The target is a HigA2-like helix-turn-helix domain-containing protein from Pseudomonas.

Target sequence: MTESNQAFSSIWDALEDSPAEAENMRIRTSLMTAIRDFIEVRQLSQADAAQLFNVTQPRISELQRGKIDLFSVDRLINMLAQGGMHVEVSVKTAA

Starting nanobody, numbered sequentially along the chain: QVQLVESGGGLVQAGGSLRLSCGASGTGFIIYEDGWYRQASGKQRELVASINFFGDTDYADSVKGRFTISRDNAKNTVYLQMNSLKPEDTAVYYCKADVYRSGSSYDYWGQGTQVTVSS

Co-folded model of the target and the binder:
């Protein structure tokens, strides 16, 4: 993950009382960022991105505007797979 | 719960500057989108500027180039720097926060701060 992911991970640190929820949100942020980056690099229109990721155009708009509560990890993984991307997961002990 | 408190409003001469702040209090929540709205007497509330957690900003055409929205995530505070103020910017300015808490999202509004620009 690049500079964008680090900036977003600091925002979720504020969920101090819900570390599991914070971890979930960091993962969602990373997956959403990956989709946004893909759209930008390929210069896809919202219509083309919707077709590629098998969702509606409003859904692409919501993702690009950061409406994180409308996306689950499950849905984001499915979108990435539809777009031809592979999600790799590694788990390590928290510091 | 989340409480939003605006500050920084007041009376200023045309051409002047003001900086509005909106601090969010409480714990256990994340603000994923902030906005400033304004309502002039007799008019509908309109969006002035917004910023999301990716850092994307959006501005009303009437304020582009004069106003800048920014956010300090560590302080849960959003700012609106208003430069080159005009009498038509006179309004009550409200901050709005789209908040994520406990698996759900909620919209919160501040009480508003008066900005008056005299010529």
């Amino acid at each position: 993950m690049t500079e964008s992911n680090q900036a977003f991970s600091s925002i979720w640190d504020a969920l101090e009382d819900s570390p599991a929820e914070a971890e979930n949100m960091r993962i969602r942020t990373s997956l959403m960022t990956a989709i946004r980056d893909f759209i930008e690099v390929r210069q896809l229109s919202q219509a083309d991105a919707a077709q590629l990721f098998n969702v509606t155009q409003p859904r692409i708009s919501e993702l690009q505007r950061g409406k994180i509560d409308l996306f689950s990890v499950d849905r984001l993984i499915n979108m990435l797979a539809q777009g031809g991307m592979h999600v790799e997961v590694s788990v390590k002990t928290a510091a | 719960q989340v409480q939003l408190v605006e500050s920084g409003g007041g009376l200023v001469q045309a051409g002047g500057s003001l900086r509005l702040s909106c601090g969010a209090s409480g714990t256990g929540f994340i603000i994923y989108e902030d906005g400033w709205y304004r309502q002039a007497s007799g008019k509908q509330r309109e969006l002035v500027a917004s910023i999301n957690f990716f850092g994307d900003t959006d501005y009303a055409d009437s304020v582009k180039g004069r106003f800048t929205i920014s956010r300090d995530n560590a302080k849960n505070t959003v700012y609106l720097q208003m430069n080159s103020l005009k009498p038509e910017d006179t309004a009550v300015y409200y901050c709005k926060a789209d908040v994520y808490r406990s698996g759900s999202s909620y919209d919160y509004w501040g009480q508003g701060t008066q900005v008056t620009v005299s010529s």

All structures and binding outcomes here are computed predictions, and none has been measured.

## Mutant 1

Changing the nanobody's tyrosine 100 to histidine, in CDR3, makes predicted affinity much higher. Tyrosine hydrogen bonds to the target's Glu21 and packs against Met25 and Asp69. Histidine keeps these contacts, touches Leu15 and also hydrogen bonds to Asp69. With a nitrogen on each side, its ring seems well suited to bridging the acidic residues. This mutant becomes the reference, the design to beat.

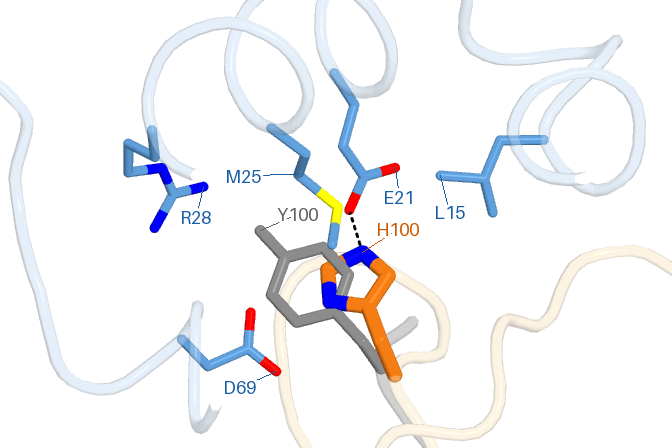
Tyrosine 100 to histidine near target Glu21, Met25 and Asp69, with the old side chain gray, the new one orange and target residues blue. Each close-up shows one of several predicted models, with close polar atoms joined by dashes; the text counts only contacts that most of the models share.

## Mutant 2

Next come isoleucine 30 to valine in CDR1 and phenylalanine 54 to histidine in CDR2. The predicted effect is strongly negative, and the nanobody cannot be placed reliably. In the reference, Ile30 rests on the target's Ile11, Trp12 and Leu15, and Phe54 on Arg36 and Gly66. Both replacements offer less hydrophobic surface, so either could be responsible.

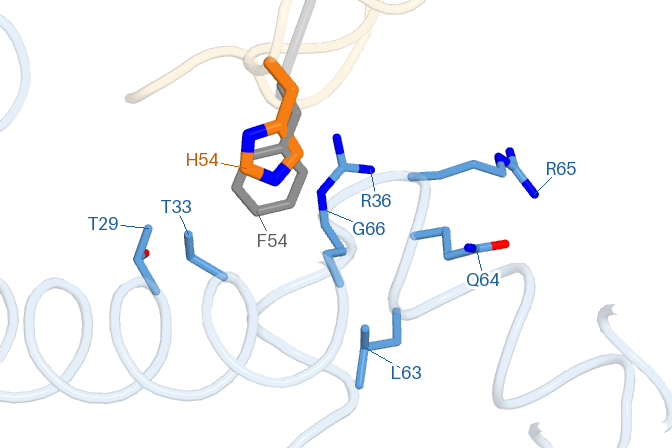
Phenylalanine 54 to histidine, laid onto the reference pose near target Arg36 and Gly66.

## Mutant 3

With serine 102 to lysine and serine 105 to threonine, both in CDR3, the nanobody is more likely to bind, by the model. Position 102 only grazes the target's Glu21 before and after, though lysine may suit the acidic surroundings. Position 105 now hydrogen bonds to Asp69 through its side chain instead of its backbone. The nanobody's Tyr32 and His100 also reach target Trp12. Neither mutation can be credited alone, and both carry forward.

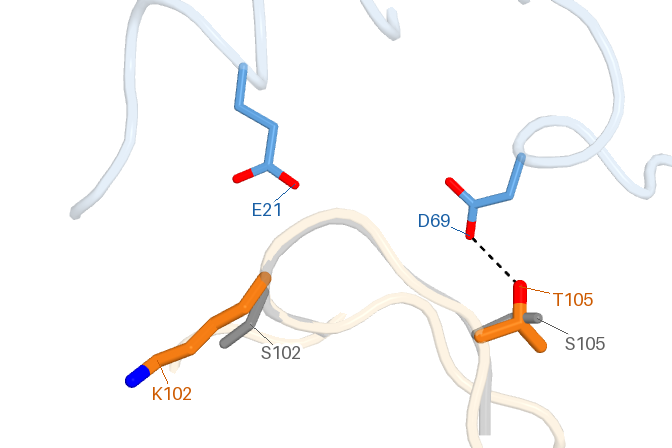
Serine 102 to lysine and serine 105 to threonine, with target Glu21 and Asp69.

## Mutant 4

Pairing isoleucine 30 to glutamine with glutamate 33 to tryptophan, in CDR1, is computed to be highly unfavorable. No dependable complex emerges. The pair puts a polar group where Ile30 met the target's hydrophobic Ile11 to Leu15 stretch, and removes the charge that paired with Arg65 and Lys67. Both plausibly hurt, and the reference stands.

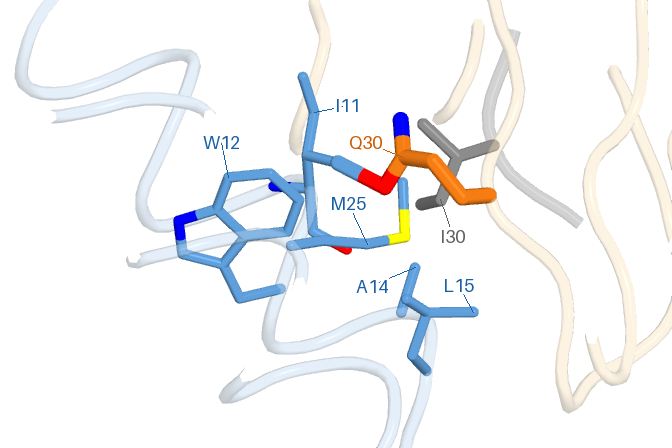
Isoleucine 30 to glutamine beside target Ile11, Trp12, Ala14 and Leu15.

## Mutant 5

Taking phenylalanine 53 to tryptophan, in CDR2, leaves predicted affinity far lower. The contacts do not readily explain this, since both rings pack against the target's Ile11, Trp12, Thr29, Gly66 and Ile68. The extra bulk may displace its neighbors: the nanobody's Tyr32 and His100 lose target Trp12, and Phe54 loses Phe8.

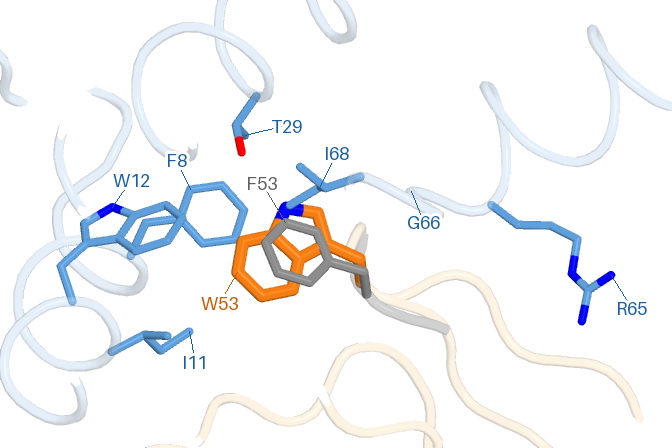
Phenylalanine 53 to tryptophan among target Ile11, Trp12, Thr29 and Ile68.

## Mutant 6

Tyrosine 32 to leucine, together with phenylalanine 54 to leucine, has a roughly neutral predicted effect. Leu32 gives up tyrosine's hydrogen bonds to the target's Asp69 but stays against Trp12 and Ile68. Leu54 keeps Phe8 and Arg36 while losing Arg65 and Gly66. New hydrogen bonds from the nanobody's Asn52 and Thr105 may compensate. The reference is unchanged.

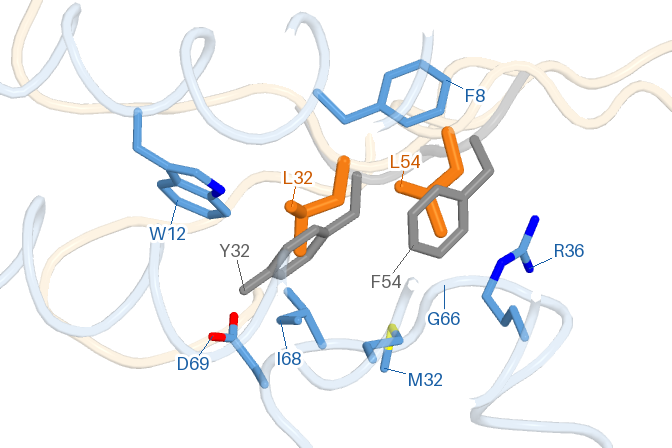
Tyrosine 32 and phenylalanine 54 to leucine, with target Phe8, Trp12, Arg36 and Asp69.

## Mutant 7

Tyrosine 32 to leucine returns, now with phenylalanine 54 to tryptophan, and predicted affinity is higher. Leu32 holds only the target's Trp12. Trp54 retains Phe8, Arg36 and Gly66, extends to Thr29 and Met32, and hydrogen bonds to the backbone at Leu63 and Gln64.

Only position 54 differs from mutant 6, so tryptophan accounts for the advantage over that design. It probably helps by combining a broad packing surface with a ring NH that can donate a hydrogen bond. Both mutations join the reference.

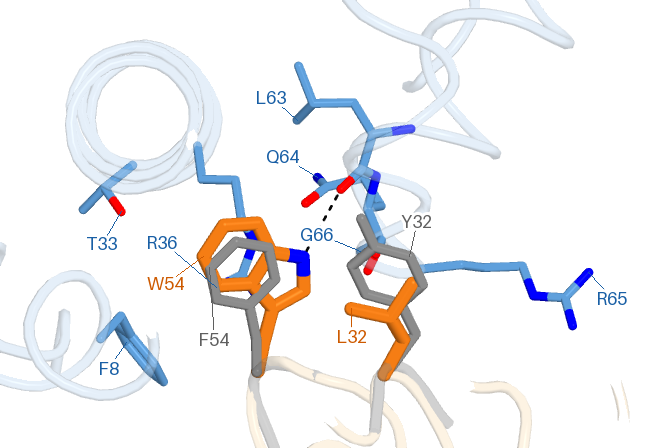
Phenylalanine 54 to tryptophan, made with tyrosine 32 to leucine, near target Phe8, Arg36, Leu63 and Gln64.

## Mutant 8

Glutamate 33 to tyrosine makes the nanobody much less likely to bind, by the model. Glutamate forms salt bridges with the target's Arg65 and Lys67, whereas tyrosine merely leans on Arg65. Packing apparently cannot replace a negative charge beside these basic residues.

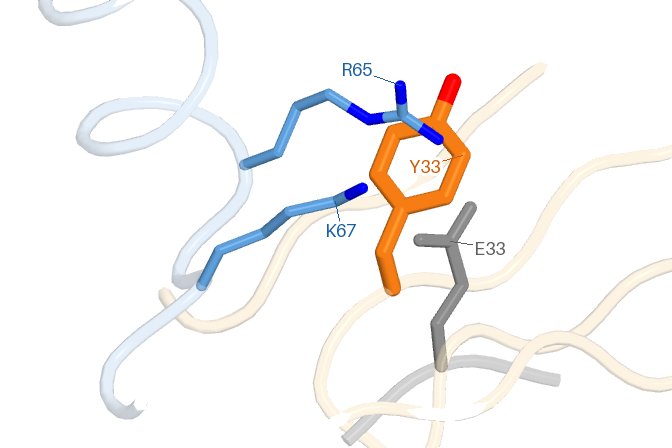
Glutamate 33 to tyrosine beside target Arg65 and Lys67.

## Mutant 9

For isoleucine 30 to methionine plus asparagine 52 to histidine, the predicted effect is sharply negative. Met30 keeps the target's Ile11 and Trp12 but trades Leu15 for Phe8. His52 still touches Arg65 but lacks asparagine's hydrogen bond to the Gln64 backbone. The nanobody's Asp56 also loses its salt bridge to target Arg36. CDR2 may be disturbed, though the mutations' effects cannot be separated.

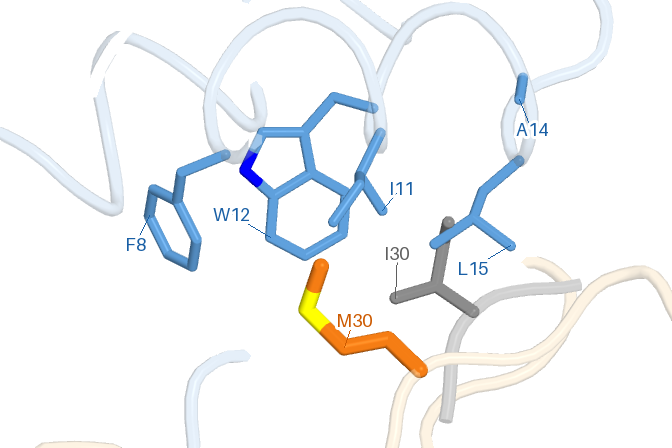
Isoleucine 30 to methionine near target Phe8, Ile11, Trp12 and Leu15.

## Mutant 10

Swapping tryptophan 54 to aspartate is computed to be very unfavorable, and the binding position becomes uncertain. The target's nearby Arg36 might seem to invite an acid, but a short, charged side chain is unlikely to replace tryptophan's packing against Phe8, Thr29 and Met32.

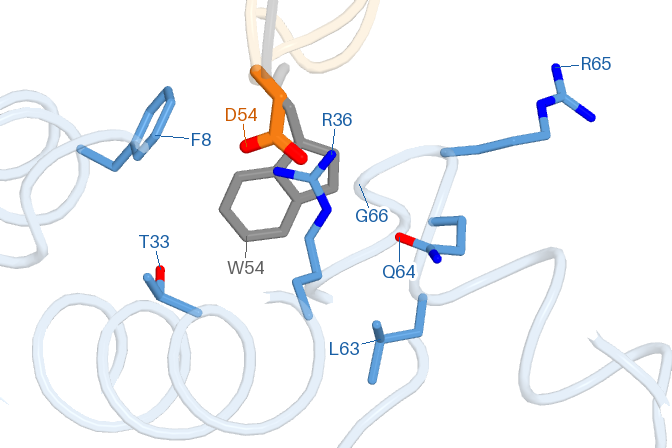
Tryptophan 54 to aspartate, laid onto the reference pose near target Phe8 and Arg36.

## Mutant 11

Predicted affinity is lower with aspartate 56 to proline in CDR2 and serine 104 to glycine in CDR3. Proline cannot keep aspartate's salt bridge to the target's Arg36 and only brushes it. Position 104 hardly meets Asp69 in either form. The missing charge is the likelier cause, although both mutations could alter loop shape.

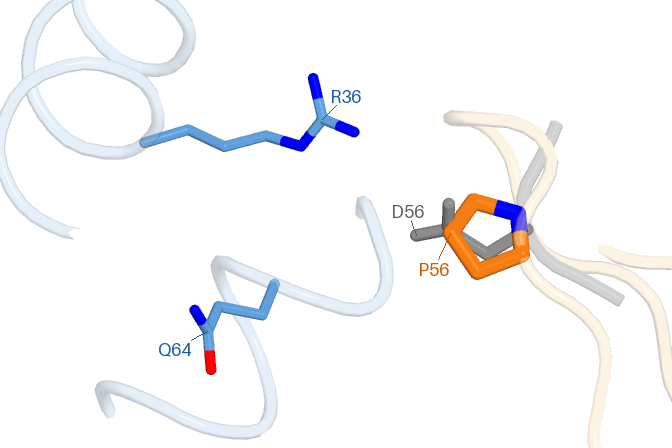
Aspartate 56 to proline near target Arg36 and Gln64.

## Mutant 12

Combining phenylalanine 53 to leucine with tryptophan 54 to phenylalanine has a negative predicted effect. Leu53 keeps only the target's Gly66, letting go of Phe8, Ile11, Trp12, Thr29 and Ile68. Phe54 preserves most of tryptophan's packing but cannot hydrogen bond to the Leu63 and Gln64 backbone. Shrinking both side chains probably leaves this surface underfilled.

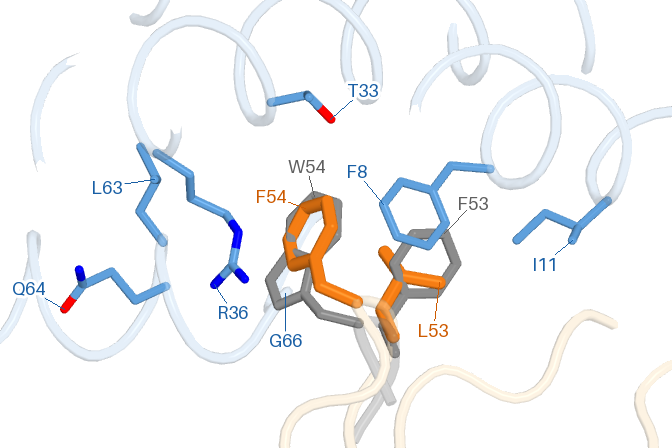
Phenylalanine 53 to leucine and tryptophan 54 to phenylalanine, with target Phe8, Ile11, Leu63 and Gln64.

## Mutant 13

With tryptophan 54 to glutamine, the model rates binding much less likely. Glutamine touches the target's Phe8 and hydrogen bonds to Arg36, but loses Thr29, Met32, Gly66 and the bonds to the backbone. As with aspartate, a polar group seems a poor substitute for hydrophobic bulk here.

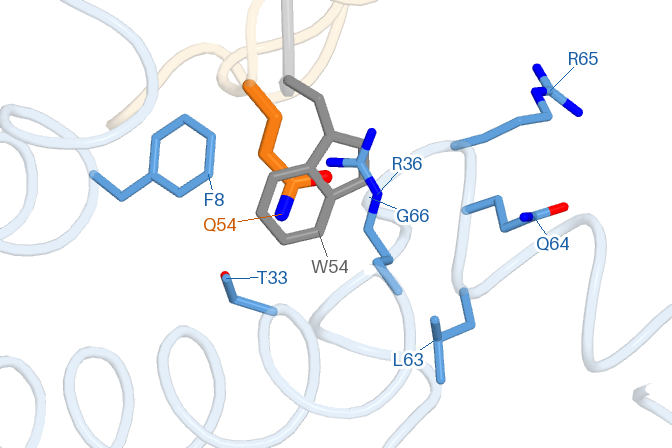
Tryptophan 54 to glutamine near target Phe8, Arg36, Leu63 and Gln64.

## Mutant 14

Isoleucine 30 to threonine and leucine 32 to valine are together computed to be unfavorable. Thr30 gains a hydrogen bond to the backbone of the target's Ile11 but loses Leu15. Val32 scarcely reaches Trp12, which leucine packed against. The new bond apparently does not repay the reduced hydrophobic contact.

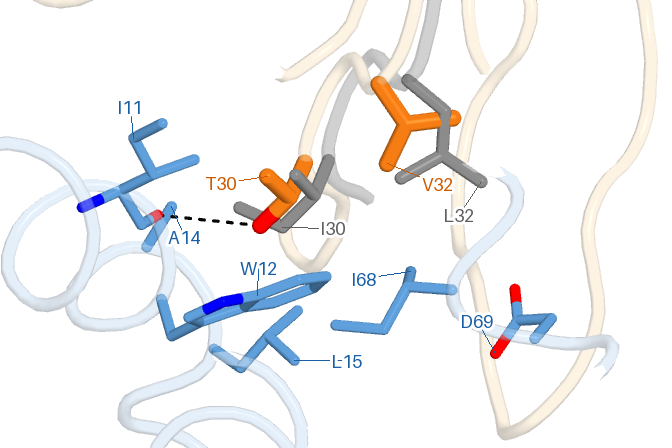
Isoleucine 30 to threonine and leucine 32 to valine, near target Ile11, Trp12 and Leu15.

## Mutant 15

Phenylalanine 53 to arginine, with threonine 105 to serine, gives much lower predicted affinity. Arg53 keeps the target's Phe8 and Ile11 but loses Trp12, Thr29, Gly66 and Ile68. Ser105 retains its backbone hydrogen bond to Asp69 but not threonine's side-chain bond. A charge in the largely hydrophobic site around position 53 is probably the greater cost, though it is not tested alone.

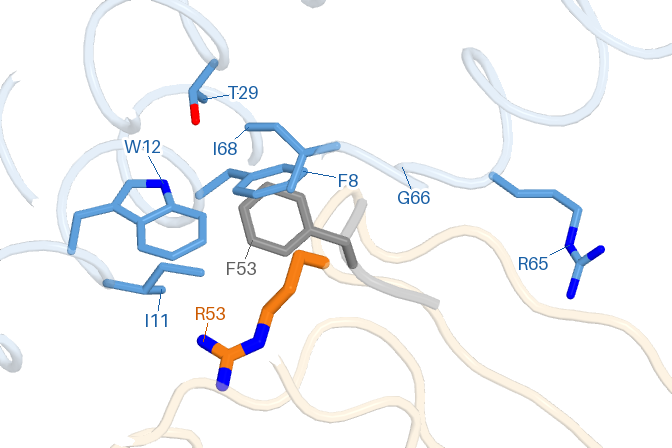
Phenylalanine 53 to arginine among target Phe8, Ile11, Trp12 and Ile68.

## Mutant 16

Changing leucine 32 to glycine has a large negative predicted effect. Leucine packs against the target's Trp12, while glycine makes no consistent contact. The nanobody's His100 also loses its packing on target Asp69, and Thr105 its backbone bond there. This suggests that a side chain at 32 helps support CDR3 as well.

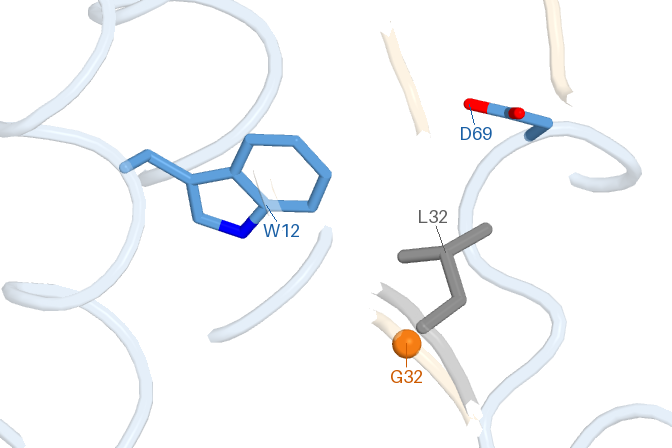
Leucine 32 to glycine near target Trp12 and Asp69.

## Mutant 17

Leucine 32 to phenylalanine alongside phenylalanine 53 to tyrosine is computed to be strongly unfavorable, with no trustworthy placement on the target. Both original residues touch the target's Trp12, so enlarging them together may crowd it. Position 32 accommodated tyrosine earlier, which casts more suspicion on the added hydroxyl at 53, without proving it responsible.

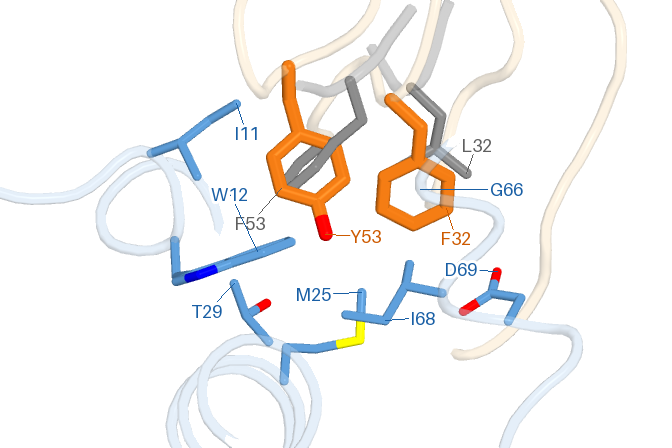
Leucine 32 to phenylalanine and phenylalanine 53 to tyrosine, near target Trp12, Thr29 and Ile68.

## What the predictions favor

The best design overall is mutant 7, with a confidently modelled interface and much higher predicted affinity than the starting nanobody. It carries Leu32, Trp54, His100, Lys102 and Thr105.

Final sequence: QVQLVESGGGLVQAGGSLRLSCGASGTGFIILEDGWYRQASGKQRELVASINFWGDTDYADSVKGRFTISRDNAKNTVYLQMNSLKPEDTAVYYCKADVHRKGSTYDYWGQGTQVTVSS

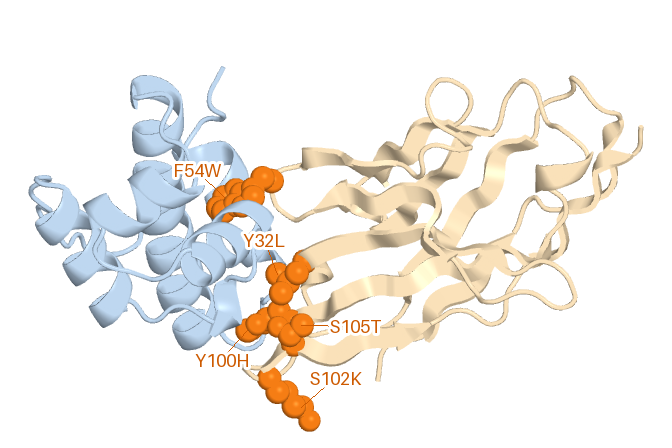
The final complex, with the target pale blue, the nanobody pale orange and side chains that differ from the start as orange spheres.

The predictions favor a hydrophobic center. The nanobody's Phe53 fits among the target's Phe8, Ile11, Trp12 and Ile68, and every mutant replacing it fares worse. Position 54 does best with tryptophan, which packs broadly and bonds to the target backbone. Ile30 and a substantial side chain at 32, such as leucine, cover the patch around target Trp12.

Around that center, the model favors matched polar partners. The nanobody's Glu33 and Asp98 face target Lys67, with Glu33 also reaching Arg65, while Asp56 pairs with Arg36 and Asn52 bonds to the Gln64 backbone. In CDR3, His100 bridges target Glu21 and Asp69, and Thr105 also holds Asp69.

The changes to avoid, by these predictions, are polar or charged replacements at 54, extra bulk at 53, stripping the side chain from 32, and removing the negative charge at 33 or, less certainly, at 56.